# Designing a minibinder against a Vibrio HipA domain protein

The target is a HipA N-terminal subdomain 1 domain-containing protein from Vibrio.

Target sequence: MSQHRFQSQNNQLHVLCGWDRPLQGFFLVIDRDGTFESTPIYSNLYEDTPHPKTFDGFAVVLARFGIDMPSGLLEALASDKALNTGNSINRWT

Starting binder sequence: MSSELKKAIFRLKKKAREVLPENPEALRLLDVIVRRLLSAMEKSPRKLIEYAKEYEEDLVANLEDPEEVEAVKEAFREFEEELRRLAEEEEQ

Predicted starting complex, target first:
């Protein structure tokens, strides 16, 4: 899977999103920054369409949590899908 | 088959969790991987082996300690062997 990691602007939340090549879909997980709790703040797996072929629905989720997407993230995610990118780790600031 | 696959996935989770450091990013990715495998149980044991090989690479990329890397790889190897046995039983 491609892994895109960034923090919310107030540094309270951590986002992990990407393209899951095995399952051919996008994913999104939101956690409290700096900790692991078994229940995340948000997970794509509880959606009716848990692995969508576009990121637009997850962009709406991020906006609902007040989280700004880093510049260039949407382009990188589209490229990951188009290239069917495997293991990669990207940290955004 | 579904019950045995679920048990195997939870054994993988337990073994990998025991050997991972207290590292929130690696622990979250392990949880993502486990949930992805659970959501894909309707496939086949051989398909889950293919997924596990990719997910192993994704998880170990978050680790810097070679001993932790090797311990995670061992947990995935045991999981794949278990699934291989289930696949052979299904094919008979």
């Amino acid at each position: 899977m491609s892994q895109h990691r960034f923090q919310s602007q107030n540094n309270q939340l951590h986002v992990l999103c990407g393209w899951d090549r095995p399952l051919q879909g996008f994913f999104l997980v939101i956690d409290r920054d700096g900790t692991f709790e078994s229940t995340p703040i948000y997970s794509n797996l509880y959606e009716d369409t848990p692995h969508p072929k576009t990121f637009d629905g997850f962009a709406v989720v991020l906006a609902r949590f007040g989280i700004d997407m880093p510049s260039g993230l949407l382009e990188a995610l589209a490229s990951d899908k188009a290239l069917n990118t495997g293991n990669s780790i990207n940290r955004w600031t | 088959m579904s019950s045995e696959l679920k048990k195997a996935i939870f054994r993988l989770k337990k073994k990998a969790r025991e050997v991972l450091p207290e590292n929130p990013e690696a622990l979250r990715l392990l949880d993502v991987i486990v949930r992805r495998l659970l959501s894909a149980m309707e496939k086949s044991p051989r398909k889950l082996i293919e997924y596990a090989k990719e997910y192993e690479e994704d998880l170990v990329a978050n680790l810097e300690d070679p001993e932790e890397v090797e311990a995670v790889k061992e947990a995935f190897r045991e999981f794949e062997e278990e699934l291989r046995r289930l696949a052979e039983e299904e094919e008979q």

Every structure and binding outcome described here is a computational prediction, not a measurement.

## Candidate 1: L29->I

Binder L29, in helix 2, rests against target M1. Is L29->I likely to strengthen binding?

Result: No, it is predicted to weaken binding greatly, so the starting design remains the incumbent, the best so far. I29 touches target Q3 and L16 instead. Target R5 loses its salt bridge to binder E25 and sits near the like charge of binder R28. These neighbouring shifts may matter more than isoleucine itself.

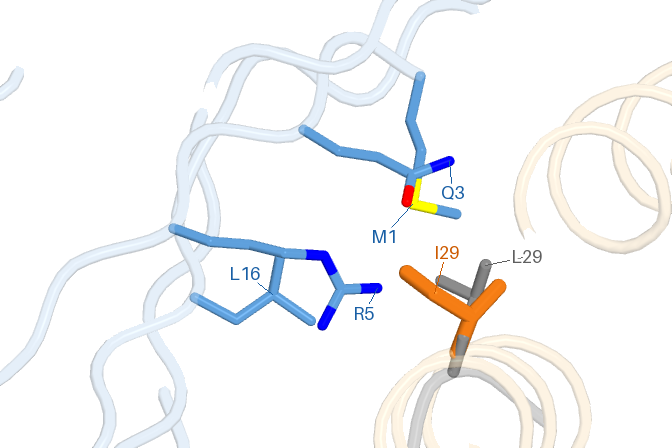
L29->I, with the old side chain in gray, the new one in orange, and target M1, Q3, R5 and L16 in blue. These views use one predicted model apiece and draw its polar contacts as dashes; the text follows the consensus of the predictions, so the two can differ.

## Candidate 2: P24->R

Binder P24, in helix 2, touches target loop residues G34 and T35. Would one expect P24->R to bind less well than the incumbent?

Result: Yes, weaker binding is expected. R24 keeps the contact with target G34, loses T35 and forms a salt bridge with D33. A charge pair on a loop may be too exposed to add much.

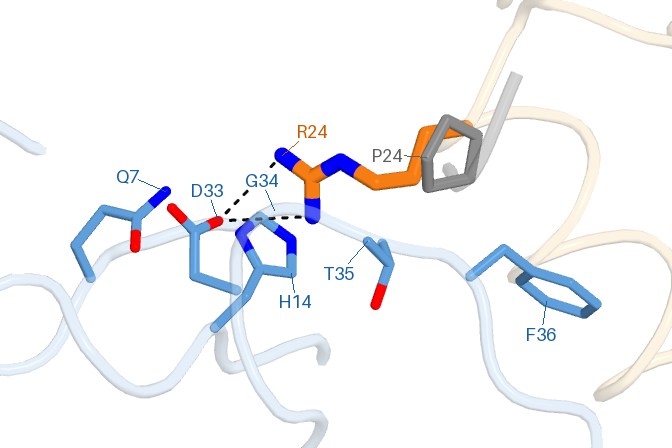
P24->R near target D33, G34, T35 and F36.

## Candidate 3: E25->W, R35->W, N62->D

In binder helix 2, E25 forms salt bridges with target R5 and R91, and R35 touches target L45. In helix 3, N62 hydrogen-bonds to target Q3 and R5. Are E25->W, R35->W and N62->D together favourable or unfavourable?

Result: Unfavourable, by prediction. W25 lies against target R5, H14 and V15, W35 still touches target L45, and D62 takes over the arginine salt bridges. Losing the original polar contacts may cost more than this returns, though no replacement is isolated.

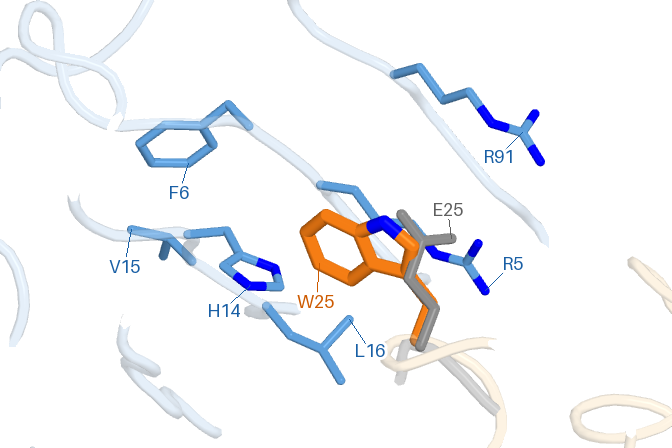
E25->W near target R5, H14, V15 and R91.

## Candidate 4: E25->S

Binder E25 lies along target R5 and pairs with its charge and that of R91. If the budget covers only improvements, does E25->S qualify?

Result: It does not; predicted binding falls. S25 retains only the backbone hydrogen bond to target R5, suggesting that the acidic side chain matters beside these arginines.

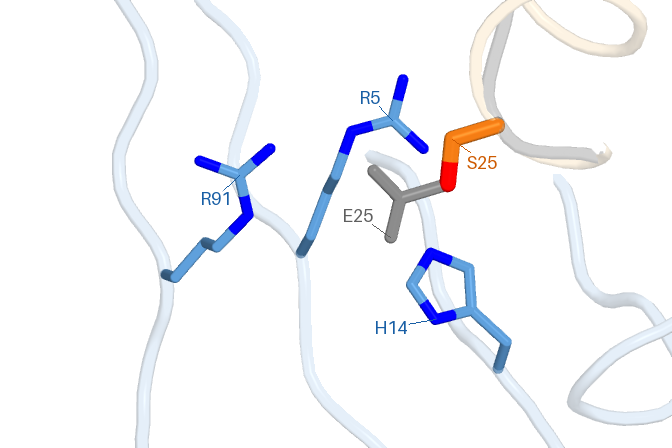
E25->S beside target R5, H14 and R91.

## Candidate 5: R36->T

Binder R36, in helix 2, touches target L23 and forms a salt bridge with target D20. Would you regret ordering R36->T?

Result: No, predicted binding improves greatly, and this candidate becomes the incumbent. T36 keeps the contact with target L23 but gives up the salt bridge. Binder R28 gains contact with target H14 and hydrogen bonds to the backbone of target R32 and G34, while binder P24 loses its loop packing and E25 its salt bridge to target R5. A smaller residue may let helix 2 settle more comfortably.

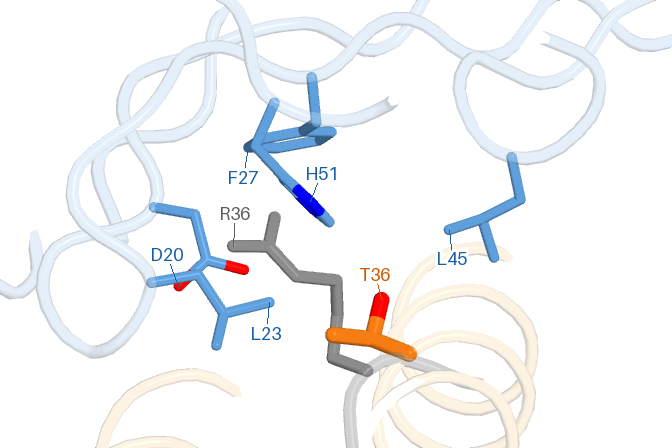
R36->T among target D20, L23, F27, L45 and H51.

## Candidate 6: R17->M

In the incumbent, R17 reaches from helix 1 to target F36. Would R17->M compromise the binder's hold?

Result: Unlikely; the predicted hold stays about the same, and the incumbent stands. M17 makes no lasting target contact, so the arginine's contact appears dispensable.

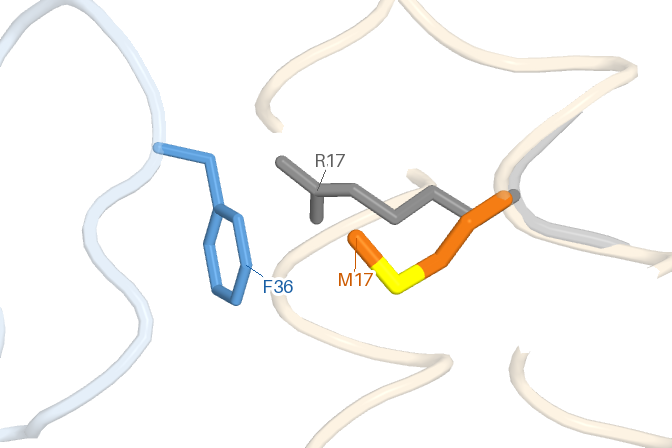
R17->M and target F36.

## Candidate 7: L29->F

Binder L29 now sits against target M1 and Q3. Is L29->F likely to strengthen binding?

Result: No, it is predicted to weaken it. F29 touches the same residues, but binder D58 stops packing against target M1 and meets target N87. The larger ring may crowd the target's N-terminus.

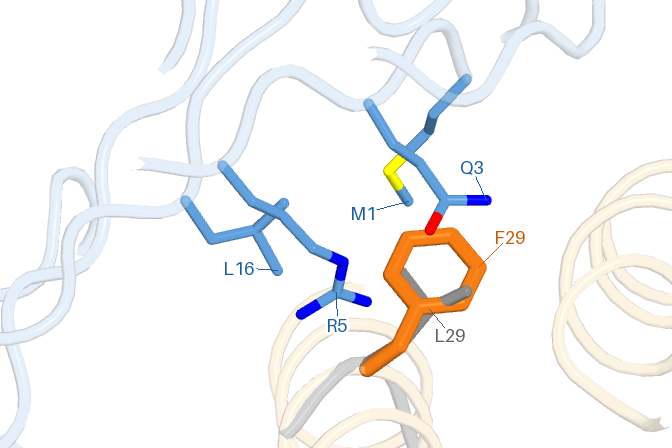
L29->F near target M1, Q3, R5 and L16.

## Candidate 8: L27->V, L29->H, E54->Y

In binder helix 2, L27 touches target F36, and L29 target M1 and Q3. In helix 3, E54 forms a salt bridge with target R21 and touches P22. Should L27->V, L29->H and E54->Y together bind less well than the incumbent?

Result: Yes, much weaker binding is expected. V27 keeps its partner and H29 hydrogen-bonds to target Q3, but Y54 cannot form the salt bridge. Binder R28 also loses its hydrogen bonds to the target backbone. Any of these changes could contribute.

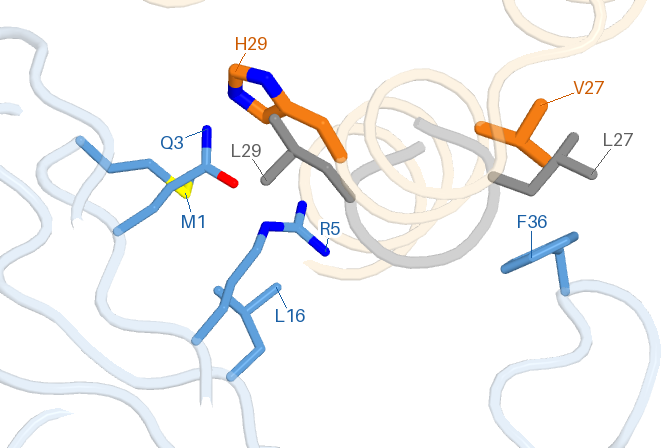
L29->H and L27->V with target M1, Q3, L16 and F36.

## Candidate 9: E25->S

In the incumbent carrying T36, E25 lies against target R5 and forms a salt bridge with target R91. Is E25->S favourable or unfavourable here?

Result: It is predicted to be unfavourable. S25 hydrogen-bonds to target R91 and keeps its backbone bond to R5, but a short neutral side chain seems a poor substitute for glutamate's charge and packing.

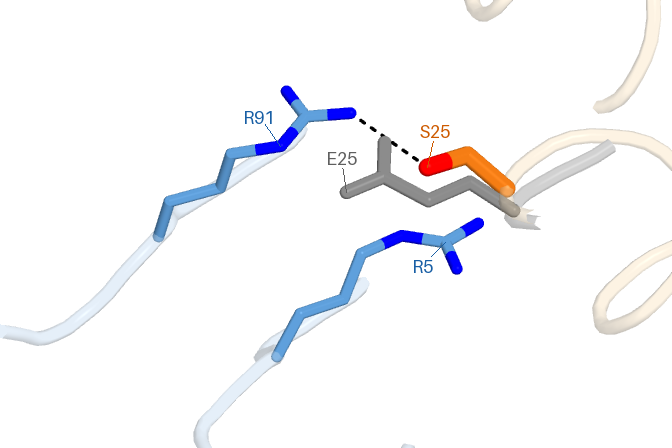
E25->S beside target R5 and R91.

## Candidate 10: L29->I

Binder L29 touches target M1 and Q3 in this incumbent. Does L29->I earn a place in an order limited to improvements?

Result: No; predicted binding is flat, so the incumbent stays. I29 keeps both partners, and binder R28 forms a salt bridge with target D31. The contrast with candidate 1 shows that a replacement's predicted effect can depend on its background, here the residue at binder position 36.

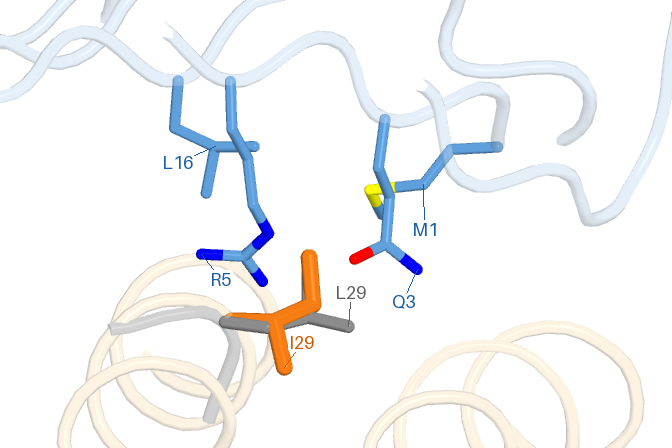
L29->I near target M1, Q3, R5 and L16.

## Candidate 11: L27->T, R28->E, V32->G

Along binder helix 2, L27 touches target F36, and V32 covers target F27 and V29. Binder R28 meets target H14, D31 and F36 and hydrogen-bonds to the backbone of R32 and G34. Would L27->T, R28->E and V32->G compromise the hold?

Result: Yes, the predicted hold is far weaker. The binder cannot be placed reliably, so its new contacts are unknown. Plausible causes include repulsion from target D31, lost hydrophobic packing and glycine destabilising the helix.

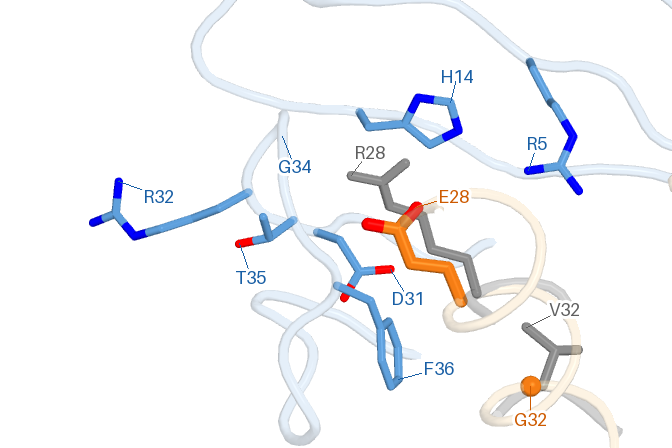
R28->E and V32->G overlaid on the incumbent's pose, with target H14, D31, R32, G34 and F36.

## Candidate 12: E25->K

Binder E25 rests on target R5 and pairs with target R91. Would E25->K loosen the binder's grip?

Result: Yes, a looser grip is predicted. K25 preserves the contacts with target R5 but puts a positive charge near R91, probably turning attraction into repulsion.

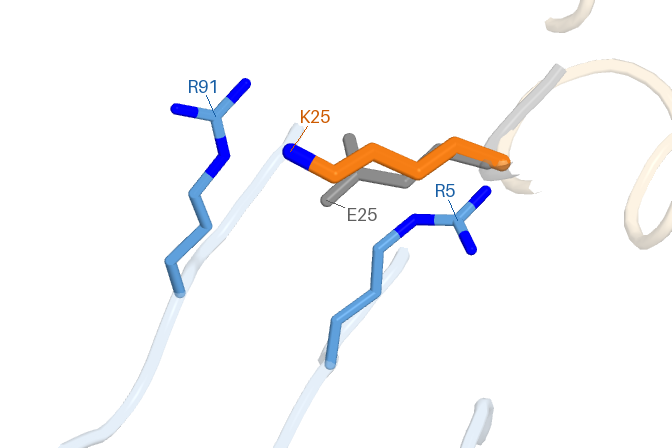
E25->K beside target R5 and R91.

## Candidate 13: R17->Y, Y51->G, Y55->H

Binder R17 touches target F36. In helix 3, Y51 covers target P22 and L23, while Y55 lies against target M1, D20 and P22 and hydrogen-bonds to D20. Are R17->Y, Y51->G and Y55->H likely to strengthen binding?

Result: No, they are predicted to weaken it greatly. Y17 still touches target F36 and H55 still bonds to target D20, but G51 only grazes target P22. Losing the packing of both helix 3 tyrosines is a likely cause, though their shares cannot be separated.

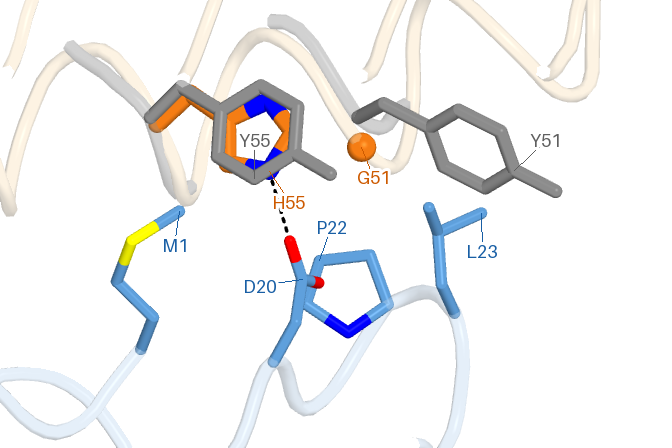
Y55->H and Y51->G with target M1, D20, P22 and L23.

## Candidate 14: D58->E

Binder D58, in helix 3, touches target M1 and hydrogen-bonds to its backbone, while its own backbone bonds to target Q3. Would one anticipate weaker binding from D58->E?

Result: Yes, far weaker binding is predicted. E58 keeps the contacts with target M1 and reaches N87, but loses the bond to Q3. Since the charge is unchanged, the extra length probably spoils a close fit.

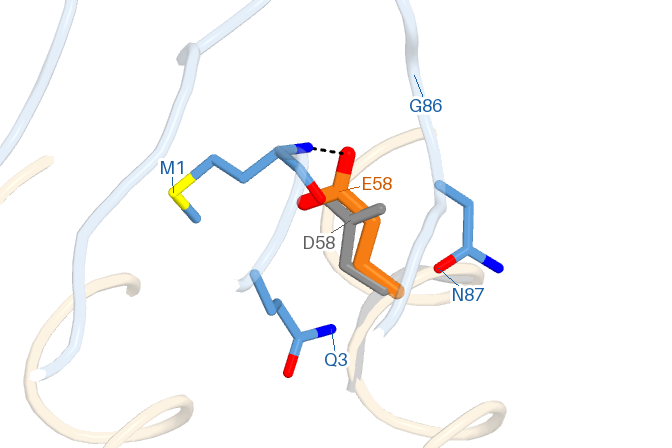
D58->E among target M1, Q3, G86 and N87.

## Candidate 15: R28->L, R35->T, Y51->V

Binder R28 hydrogen-bonds to the target backbone at R32 and G34. Binder R35 does so at target S38 and touches P40, while binder Y51 covers target P22 and L23. Are R28->L, R35->T and Y51->V favourable or unfavourable?

Result: Strongly unfavourable in the prediction. L28 touches target L16 and D31, T35 merely brushes target S43 and L45, and V51 keeps only target P22. Leucine cannot reproduce arginine's hydrogen bonds, a plausible but unisolated cause.

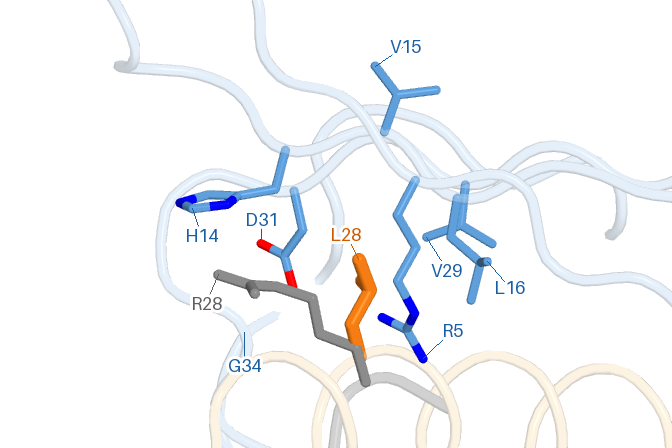
R28->L near target H14, L16, D31 and G34.

## Candidate 16: L29->I, D31->N, R35->N

In binder helix 2, L29 touches target M1 and Q3, D31 touches target F36, and R35 meets target S38 and P40. On a budget for improvements only, does the combination of L29->I, D31->N and R35->N qualify?

Result: It qualifies; predicted binding rises, and all three replacements join T36 in the new incumbent. I29 adds target L16, N31 adds a hydrogen bond to the backbone of target S38, and N35 only skims target L45. L29->I alone is neutral on this background, so the gain probably involves the other replacements, perhaps through that new bond.

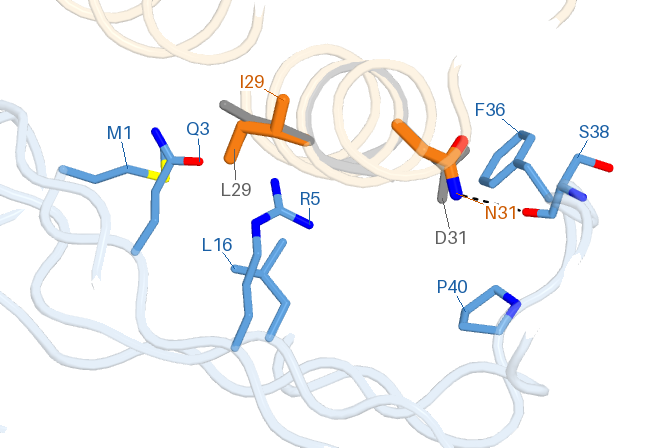
L29->I and D31->N with target M1, Q3, L16, F36 and S38.

## Candidate 17: E25->D, A40->L, A61->S

Binder E25 engages target R5 and R91. A40, in binder helix 2, has no stable target contact, and A61, in helix 3, touches target I89. Would you regret ordering E25->D, A40->L and A61->S?

Result: Not really; predicted binding is about unchanged, and the incumbent stays. D25 forms salt bridges with both arginines, L40 reaches target L23, and S61 hydrogen-bonds to target N87. Contacts lost by binder R28 and I29 may offset these gains.

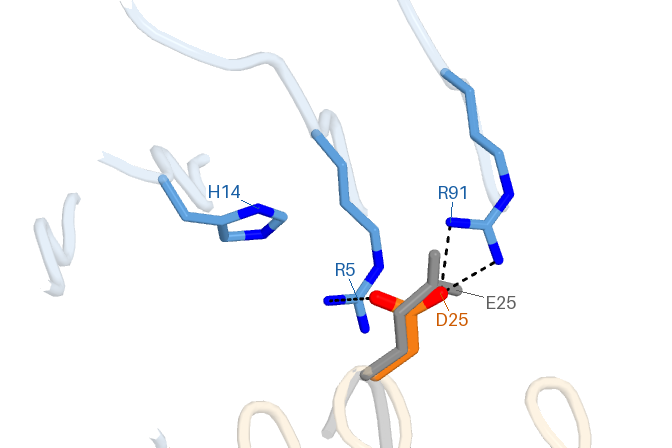
E25->D beside target R5, H14 and R91.

## Candidate 18: Y51->V, A61->S, E80->H

Binder Y51 covers target P22 and L23, and A61 touches target I89. E80, in binder helix 4, has no regular target partner. Would Y51->V, A61->S and E80->H compromise the hold?

Result: Unlikely; the modelled hold is comparable, and the incumbent is kept. V51 retains target P22, S61 bonds to target N87, and H80 remains unengaged. Tolerance of valine here suggests that candidate 15 suffers mainly from its other replacements.

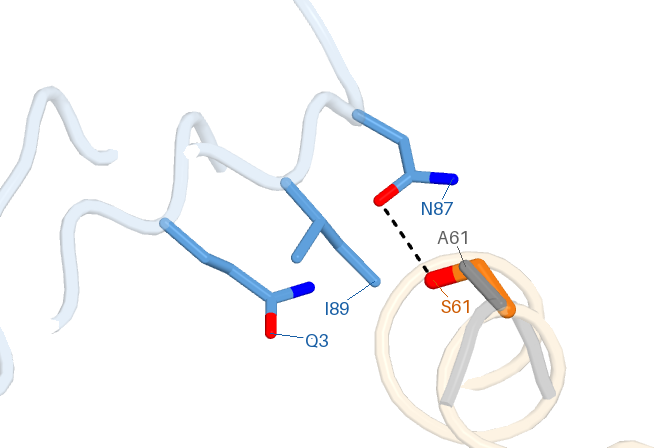
A61->S near target Q3, N87 and I89.

## Candidate 19: P24->R, E25->D, R77->K

Binder P24 lightly brushes target G34 and F36, and E25 engages target R5 and R91. R77, in binder helix 4, makes no consistent target contact. Are P24->R, E25->D and R77->K likely to strengthen binding?

Result: No, they are predicted to be neutral and are not carried forward. R24 touches target G34, D25 pairs with both arginines, and K77 finds no partner. Binder R28 loses contacts with target D31 and G34, possibly cancelling any benefit.

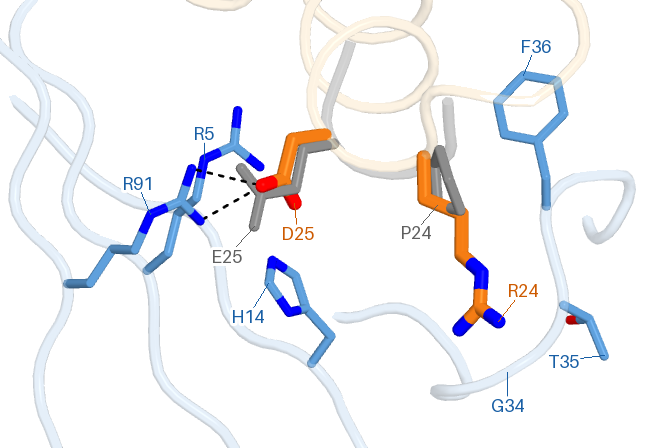
E25->D and P24->R with target R5, G34, F36 and R91.

## The overall best design

Candidate 16 is the best design, carrying L29->I, D31->N, R35->N and R36->T. It is predicted to bind far better than the starting design, and its interface is modelled with confidence.

Final binder sequence: MSSELKKAIFRLKKKAREVLPENPEALRILNVIVNTLLSAMEKSPRKLIEYAKEYEEDLVANLEDPEEVEAVKEAFREFEEELRRLAEEEEQ

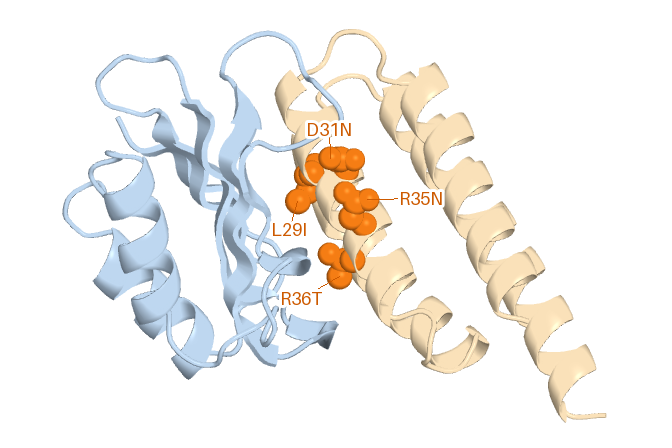
The whole final complex, with the target in pale blue, the binder in pale orange and side chains that differ from the start as orange spheres.

## What this target wants from a binder

The predictions favour an interface carried by binder helices 2 and 3. On helix 2, they favour an acid at position 25, facing target R5 and R91, and arginine at 28 to bond with the target backbone. Hydrophobic residues at 27 and 32 cover target F36, F27 and V29, while leucine or, depending on background, isoleucine suits 29. Threonine in place of arginine at 36 gives the clearest single gain. Asparagines at 31 and 35 are supported only in combination.

On helix 3, the predictions favour a short acid at 58, beside the target's N-terminus. The best design also keeps binder Y55 against target M1, D20 and P22, binder E54 paired with target R21, and binder N62 bonded to target Q3 and R5, although none is tested alone. Binder positions 17, 51 and 61 appear more forgiving.

The predictions argue against serine or lysine at 25, phenylalanine at 29 and glutamate at 58. They also disfavour combinations that remove binder R28 or strip the packing from binder positions 51 and 55 together.